Client: The target is the anti-sigma factor antagonist from Saccharopolyspora: MVVRVGGDLDCRTAPDLQELLTTRLSSMADTVVLDLSGLQFIGVAGLEVLVRARRQAGSRGIGLRLVGGEARCLRRALLAADLTDSFPCCATLQEALATVSGRTRELRAVG

The starting minibinder is: PSYERVLRVARELYELEVAYLRRIGEEASKLPIEVDGEPVEDPYRGAGLPLPSEEEVFRMALEFAIDLLFNA

Modelled complex:
């Protein structure tokens, strides 16, 4: 499942994404790809959505992959919050979809 | 993590959001979402809600930094 988000992820819009992700990370999906490459802004409320999504995916054993390597606003926000290592981002959707095929999870477990 | 790290994270996030608030002004925020290529439409969510004041942004950033770095 691929969720693509553009525009401004601020305190007015973050609840929409939060509700969607809460629902989708409770489904039977094995992996969710969150494509943030079209974001123009992400602030505190948006970072809270990402942190909660990571926690929920982890607790349910769902793979969560981020795409957004070219989104400057995302890089800026993650750096500001010291979250860059917590949210490794694929540069492209194709890269994230390749890792979703299960190879990345197996490689991490072997490492 | 130290209190200094918490304040630094909060200040940096505050500055990013204040710059955004000053840039967007009174314009409506938009968040187009697609799931597997299909648009998710909810034109009334978030529309018309006020943006926070700069003081509220700092409080939000501080609370976020505390929760993130000290596990709340």
């Amino acid at each position: 499942m691929v969720v693509r988000v553009g525009g401004d992820l601020d305190c007015r819009t973050a609840p929409d994404l939060q509700e969607l992700l809460t629902t989708r990370l409770s489904s039977m999906a094995d992996t969710v790809v969150l494509d943030l490459s079209g974001l123009q802004f992400i602030g505190v409320a948006g970072l809270e959505v990402l942190v909660r999504a990571r926690r929920q995916a982890g607790s349910r054993g769902i793979g969560l992959r981020l795409v957004g390597g070219e989104a400057r606003c995302l890089r800026r926000a993650l750096l500001a919050a010291d979250l860059t290592d917590s949210f490794p981002c694929c540069a492209t959707l194709q890269e994230a979809l390749a890792t979703v095929s299960g190879r990345t999870r197996e490689l991490r477990a072997v490492g | 993590p130290s209190y200094e790290r918490v304040l630094r994270v909060a200040r940096e996030l505050y500055e990013l959001e204040v710059a955004y608030l000053r840039r967007i002004g009174e314009e409506a925020s938009k968040l187009p979402i697609e799931v597997d290529g299909e648009p998710v439409e909810d034109p009334y969510r978030g529309a018309g809600l006020p943006l926070p004041s700069e003081e509220e942004v700092f409080r939000m950033a501080l609370e976020f930094a505390i929760d993130l770095l000290f596990n709340a």

Consultant: All the structures and binding outcomes here are computational predictions rather than measurements.

Client: What happens with Arg5Tyr and Glu34Asp in the binder?

Consultant: Predicted affinity is about the same, so the start remains the running best. Tyr5 rests against target Asp82 without arginine's salt bridge. The shorter Asp34 loses the salt bridge to target Arg4 but keeps their backbone hydrogen bond. Binder Asp67 meanwhile pairs with target Arg55, which may compensate.

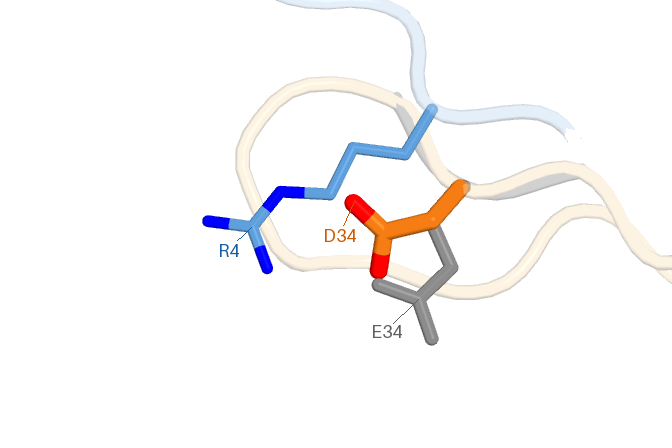
Glu34Asp beside target Arg4, with the old side chain gray, the new one orange and target residues blue. Here and below, any dashes link polar atoms that lie close in one sampled model; the discussion ignores those that don't recur across predictions.

Client: And Glu17Asp with Tyr20His, in the first helix?

Consultant: The mutant performs comparably in silico and is not kept. Asp17 shifts from target Phe41 to Gly43 and Val44, still hydrogen bonding to the Val44 backbone. His20 preserves tyrosine's packing and its hydrogen bond to target Asp10, though not the one to Asp8.

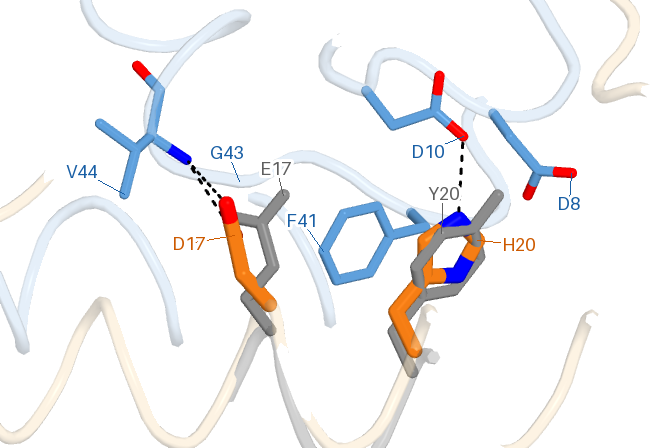
Tyr20His and Glu17Asp with target Asp8, Asp10, Phe41, Gly43 and Val44.

Client: What about Leu13Gln and Ala61Leu?

Consultant: They are expected to reduce affinity and are dropped. Leu13 lies among target Val44, Leu47, Ala80 and Ala81. Glutamine retains only Leu47 and hydrogen bonds to the target's Ile42 backbone, while Leu61 presses more closely on Val44. A polar amide plausibly suits this hydrophobic patch poorly, but either mutation could be responsible.

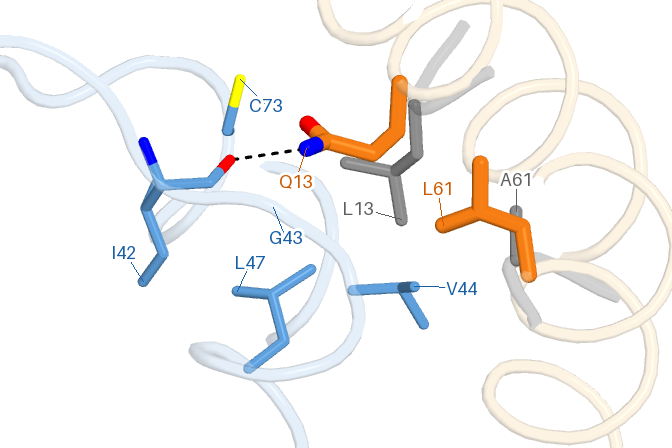
Leu13Gln and Ala61Leu near target Ile42, Val44 and Leu47, with the old binder laid onto the new pose.

Client: Suppose Glu17Asp is paired with Arg45Glu?

Consultant: The modelled interface is about as good, and the running best stands. Asp17 shifts as before. In the binder's loop, Glu45 gives up arginine's salt bridge to target Glu19 and hardly reaches Asp16, suggesting that this bridge is dispensable.

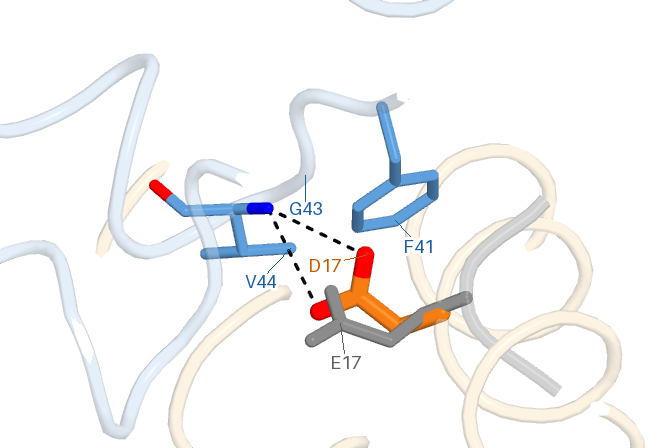
Glu17Asp with target Phe41, Gly43 and Val44.

Client: How does Lys30Ser fare with Ala61Leu?

Consultant: It underperforms in silico and is set aside. Ser30 keeps the backbone hydrogen bond to target Asp8. Leu61 again meets target Val44, which binder Leu13 no longer touches. Both mutants containing Leu61 do worse, hinting at crowding, although neither isolates it.

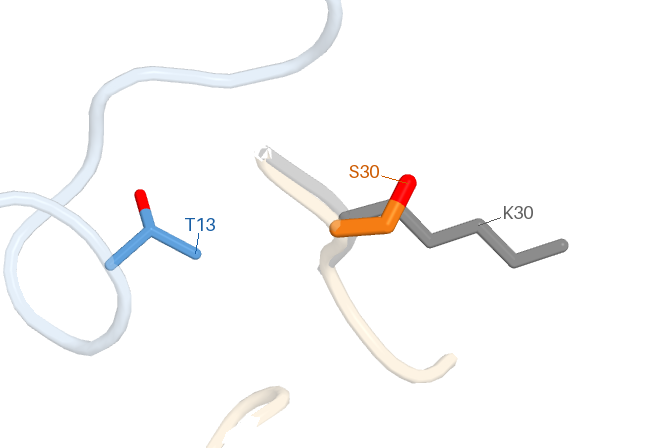
Lys30Ser near target Thr13.

Client: What do Leu16Met and Gly46Asn do?

Consultant: They leave predicted affinity essentially unchanged and are not adopted. The flexible Met16 adds target Ala77 to leucine's contact with Arg76. Asn46 hydrogen bonds to target Asp16 and the Arg12 backbone, where glycine only grazes them. Such bonds may merely replace bonds to water.

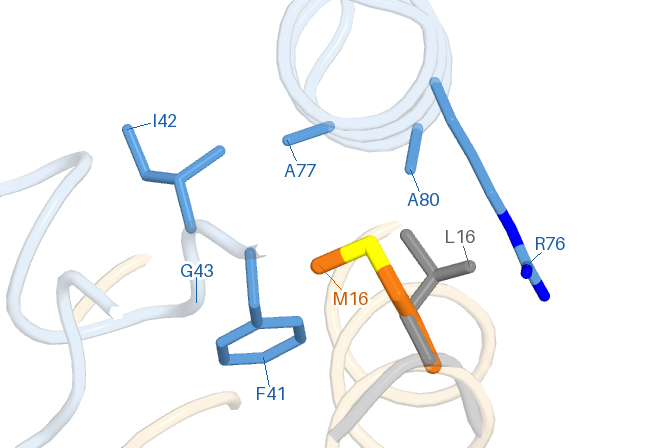
Leu16Met with target Phe41, Arg76, Ala77 and Ala80.

Client: And Val9Ile with Asp67Tyr?

Consultant: This is a predicted gain, and the mutant becomes the running best. The longer Ile9 touches target Asp82 as well as Ala81. On the second helix, Asp67 has only marginal contact with target Arg55, whereas Tyr67 hydrogen bonds to it and covers Val51. A ring with a polar tip seems well suited to that mixed surface, though the pair shares the credit.

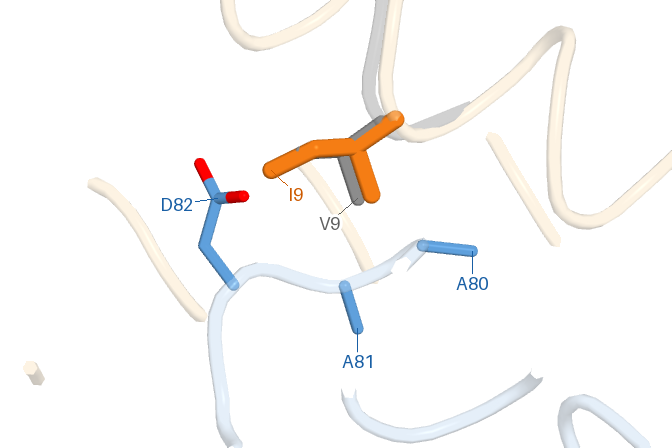
Val9Ile with target Ala80, Ala81 and Asp82.

Client: From there, what about Asp36Leu and Phe64Asn?

Consultant: The modelled interface deteriorates sharply, so neither is kept. Phe64 spans target Val44, Leu47, Glu48, Val51 and Leu83, but the small, polar Asn64 reaches only Val44. Leu36 keeps the backbone pairing with target Val2 while losing aspartate's additional hydrogen bond and the Met1 contact. Uncovering the hydrophobic patch is probably the greater cost.

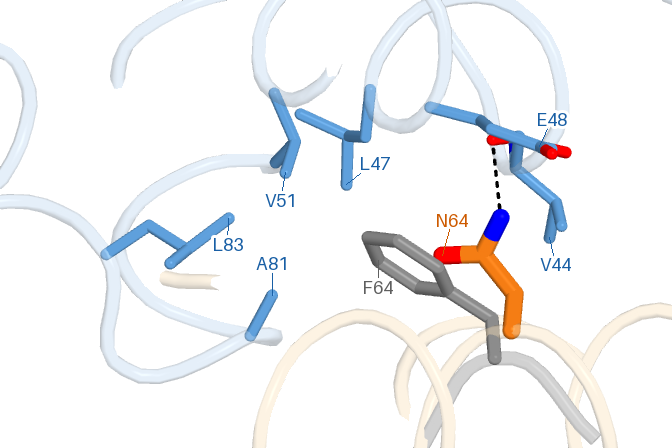
Phe64Asn with target Val44, Leu47, Glu48, Val51 and Leu83.

Client: What is the result of Tyr20Trp and Val35Arg?

Consultant: A large predicted loss, and both are discarded. The mutant cannot be placed reliably on the target, so its contacts are unknown. Tyr20 fits against target Asp8, Asp10 and Phe41, and Val35 against Met1 and Leu20. A bulkier ring at the first site or a charge at the second could disrupt the fit.

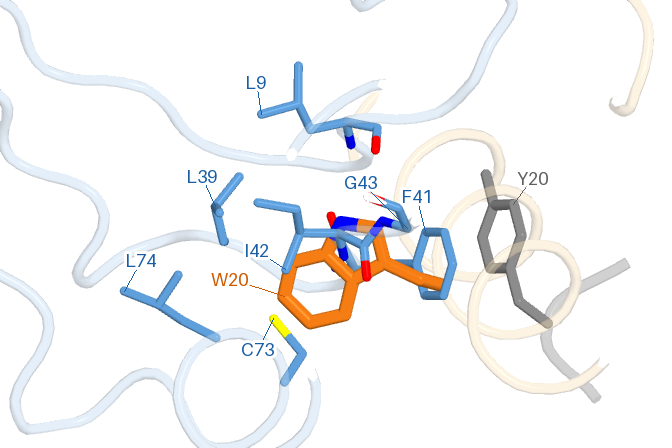
Tyr20Trp near target Leu9, Phe41 and Ile42, with the mutant laid onto the earlier design's pose.

Client: How about Ala28Gln and Leu51Asp in the loops?

Consultant: Predicted affinity holds level, and the running best stays. Ala28 only brushes target Arg12, and Gln28 finds no lasting partner. Asp51 replaces leucine's packing on Arg12 with a salt bridge, apparently an even trade.

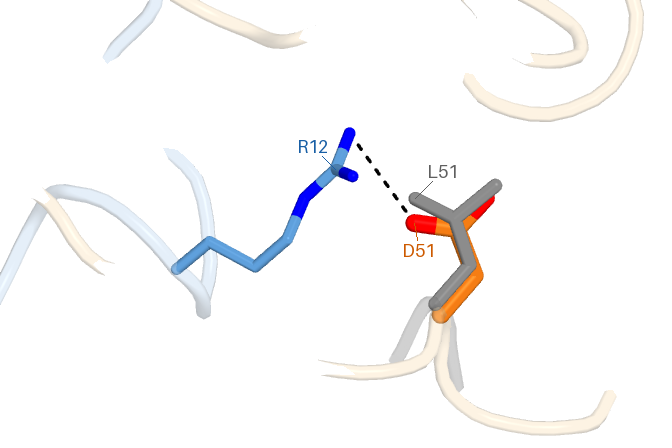
Leu51Asp beside target Arg12.

Client: And Glu34Trp with Leu68Phe?

Consultant: The mutant does about equally well in silico and is not retained. Trp34 lies against target Arg4 in place of the salt bridge, with the backbone bond intact. Phe68 leaves target Leu83 for Glu48, Val51 and Arg52. Binder Leu69 takes over Leu83 and Tyr67 loses Val51, so the packing is largely reshuffled.

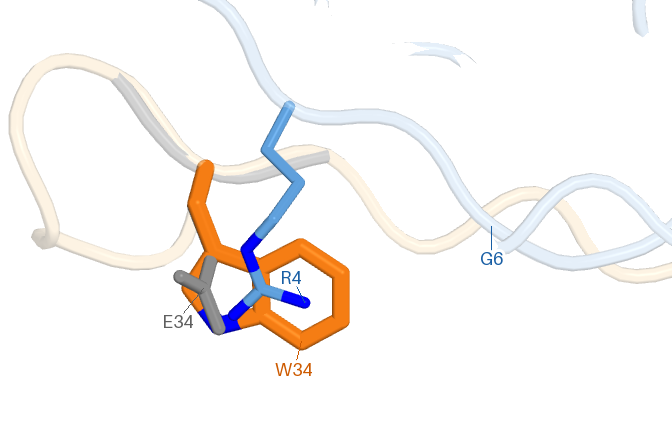
Glu34Trp with target Arg4 and Gly6.

Client: What follows from Ser29Glu and Leu49Trp?

Consultant: They are expected to reduce affinity and are left behind. Ser29 hydrogen bonds to target Asp10 and Arg12. Glu29 forms a salt bridge with Arg12 but brings its negative charge close to Asp10, which may cancel the benefit. Trp49 bonds to Arg12 through its backbone, without leucine's packing.

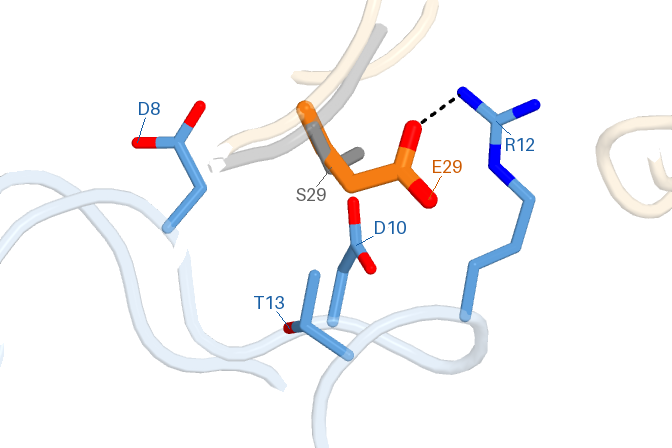
Ser29Glu with target Asp8, Asp10, Arg12 and Thr13.

Client: What about Ile9Leu and Leu49Gln?

Consultant: The modelled interface deteriorates, so the running best is unchanged. Leu9 keeps target Ala81 but loses Asp82, while Gln49 still lies against target Arg12. Binder Leu13 also loses target Leu47, and Phe64 loses Leu83, so the cost may come from looser packing beyond the mutated sites.

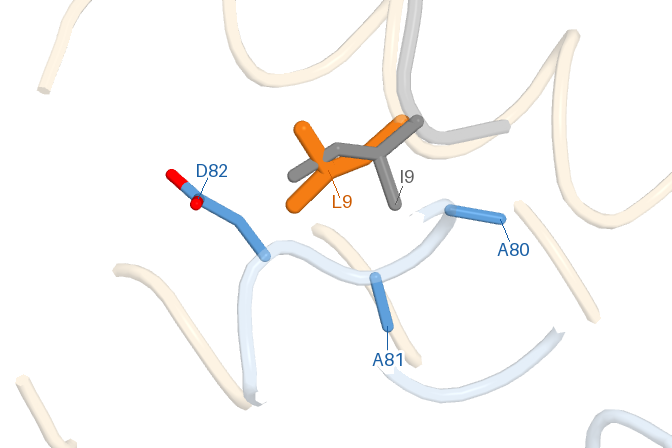
Ile9Leu with target Ala80, Ala81 and Asp82.

Client: And reverting with Ile9Val, alongside Gly46Asn?

Consultant: There is no appreciable predicted change, and Ile9 stays. Val9 loses target Asp82, and Asn46 again bonds to the target's Arg12 backbone. Unless these offset each other, the Asp82 contact matters little, which points to Tyr67 as the likelier source of the earlier gain.

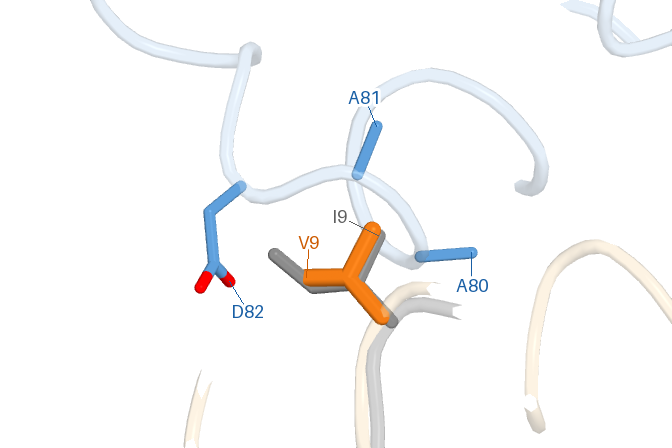
Ile9Val with target Ala80, Ala81 and Asp82.

Client: How do Ile24Leu and Glu27Arg fare?

Consultant: This mutant outperforms the running best in silico and replaces it. The contacts offer little explanation. Leu24, like isoleucine, is barely within reach of the target, and Arg27 keeps the same backbone hydrogen bond to target Arg12. Binder Met60 gains contact with target Cys11, while Tyr20 loses its bond to Asp8. The loop may simply settle more favorably.

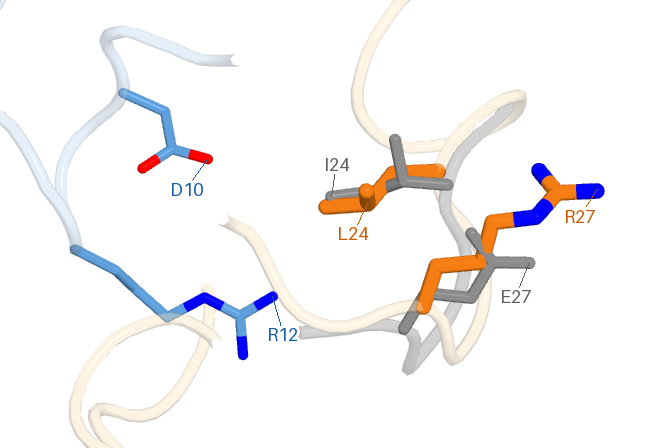
Glu27Arg and Ile24Leu with target Asp10 and Arg12.

Client: On that background, what do Tyr20His and Leu51Phe do?

Consultant: They bring a predicted loss and are not kept. His20 matches tyrosine's contacts, and Phe51 rests on target Arg12 as leucine does. The cost may be indirect: binder Glu12 and Leu13 leave target Ala80, and Leu49 loses its backbone bond to Arg12, even as Glu17 gains contacts with target Asp10 and Cys11.

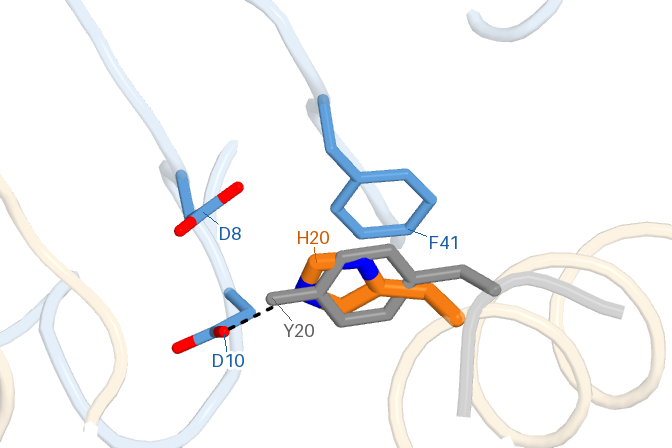
Tyr20His with target Asp8, Asp10 and Phe41.

Client: What if Glu17Asp and Tyr20His are revisited now?

Consultant: This time the pair underperforms in silico, and it is dropped. Asp17 holds target Val44 but loses Phe41, while His20 preserves the local contacts. Binder Met60 loses target Cys11, and Leu49 its bond to Arg12. Since the same pair is neutral in the starting design, its effect evidently depends on the surrounding residues.

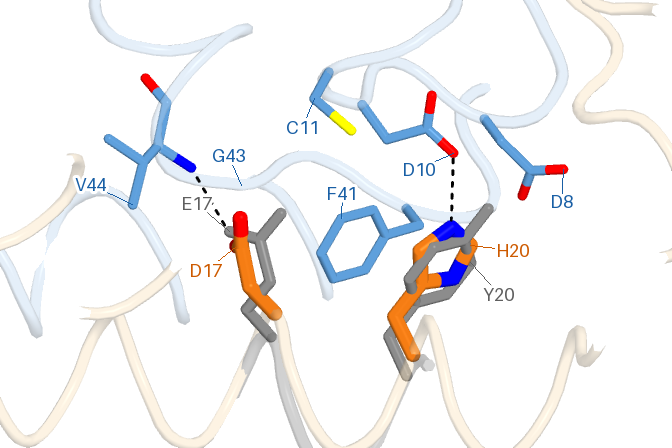
Tyr20His and Glu17Asp with target Asp8, Asp10, Cys11, Phe41 and Val44.

Client: And Leu49Ala with Leu51Phe?

Consultant: They are expected to reduce affinity, so both leucines stay. Ala49 keeps the backbone bond to target Arg12 but no longer packs against it, although Phe51 does. Binder Ser29 loses its bond to Arg12, and Met60 leaves target Cys11 and Val44. Every mutant replacing Leu49 does worse, suggesting that it supports this loop, though it is never changed alone.

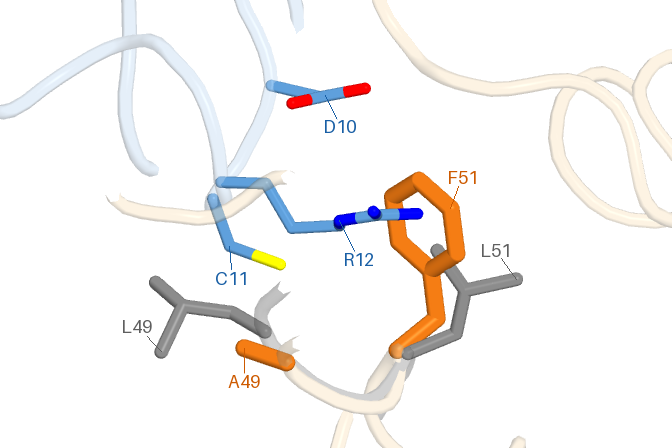
Leu51Phe and Leu49Ala with target Asp10, Cys11 and Arg12.

Client: What about Ile9Met and Glu12Trp?

Consultant: Predicted affinity is much the same, and neither is adopted. Met9 touches target Ala81 but not Asp82, and the larger Trp12 extends from target Ala80 to Leu79. That added packing may be offset by binder Arg8 losing its salt bridge to Asp82 and Leu13 leaving target Leu47.

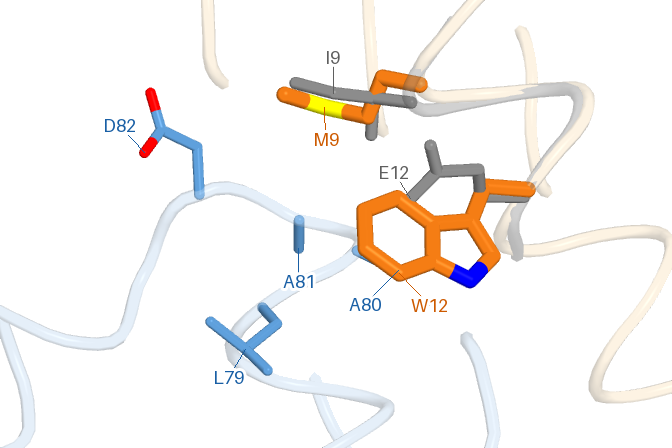
Ile9Met and Glu12Trp with target Leu79, Ala80, Ala81 and Asp82.

Client: Which design is best overall?

Consultant: The one carrying Val9Ile, Ile24Leu, Glu27Arg and Asp67Tyr, which far outperforms the start in silico and has a confidently modelled interface.

Its sequence is: PSYERVLRIARELYELEVAYLRRLGERASKLPIEVDGEPVEDPYRGAGLPLPSEEEVFRMALEFAIYLLFNA

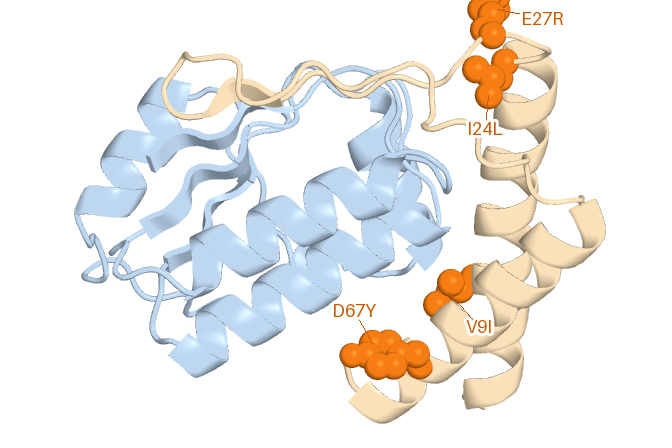
The final complex, with the target pale blue, the binder pale orange and side chains that differ from the start as orange spheres.

Client: What does this target want from a binder?

Consultant: The predictions favor hydrophobic cover for the target's helical patch around Val44, Leu47, Val51, Ala81 and Leu83. Binder Leu13 and Phe64 supply most of it, with a nonpolar residue at position 9 and Tyr67 reaching toward target Arg55.

Along the target's first strand and the following loop, they favor backbone pairing through binder positions 30, 32, 34 and 36. Position 34 accepts quite different side chains, while Val35 provides a small hydrophobic contact. Around target Asp10, Arg12 and Phe41, the preferred binder residues are Glu17, Tyr20, a small polar Ser29 and an aliphatic Leu49, together with the Leu24 and Arg27 pair.

The changes to avoid are inferred from paired mutations: polar residues at binder positions 13 and 64, extra bulk at 61, an acid at 29, replacing Leu49, and combining Trp20 with Arg35. The predictions give little reward for an extra salt bridge or hydrogen bond at the edges, and favor keeping the central packing intact.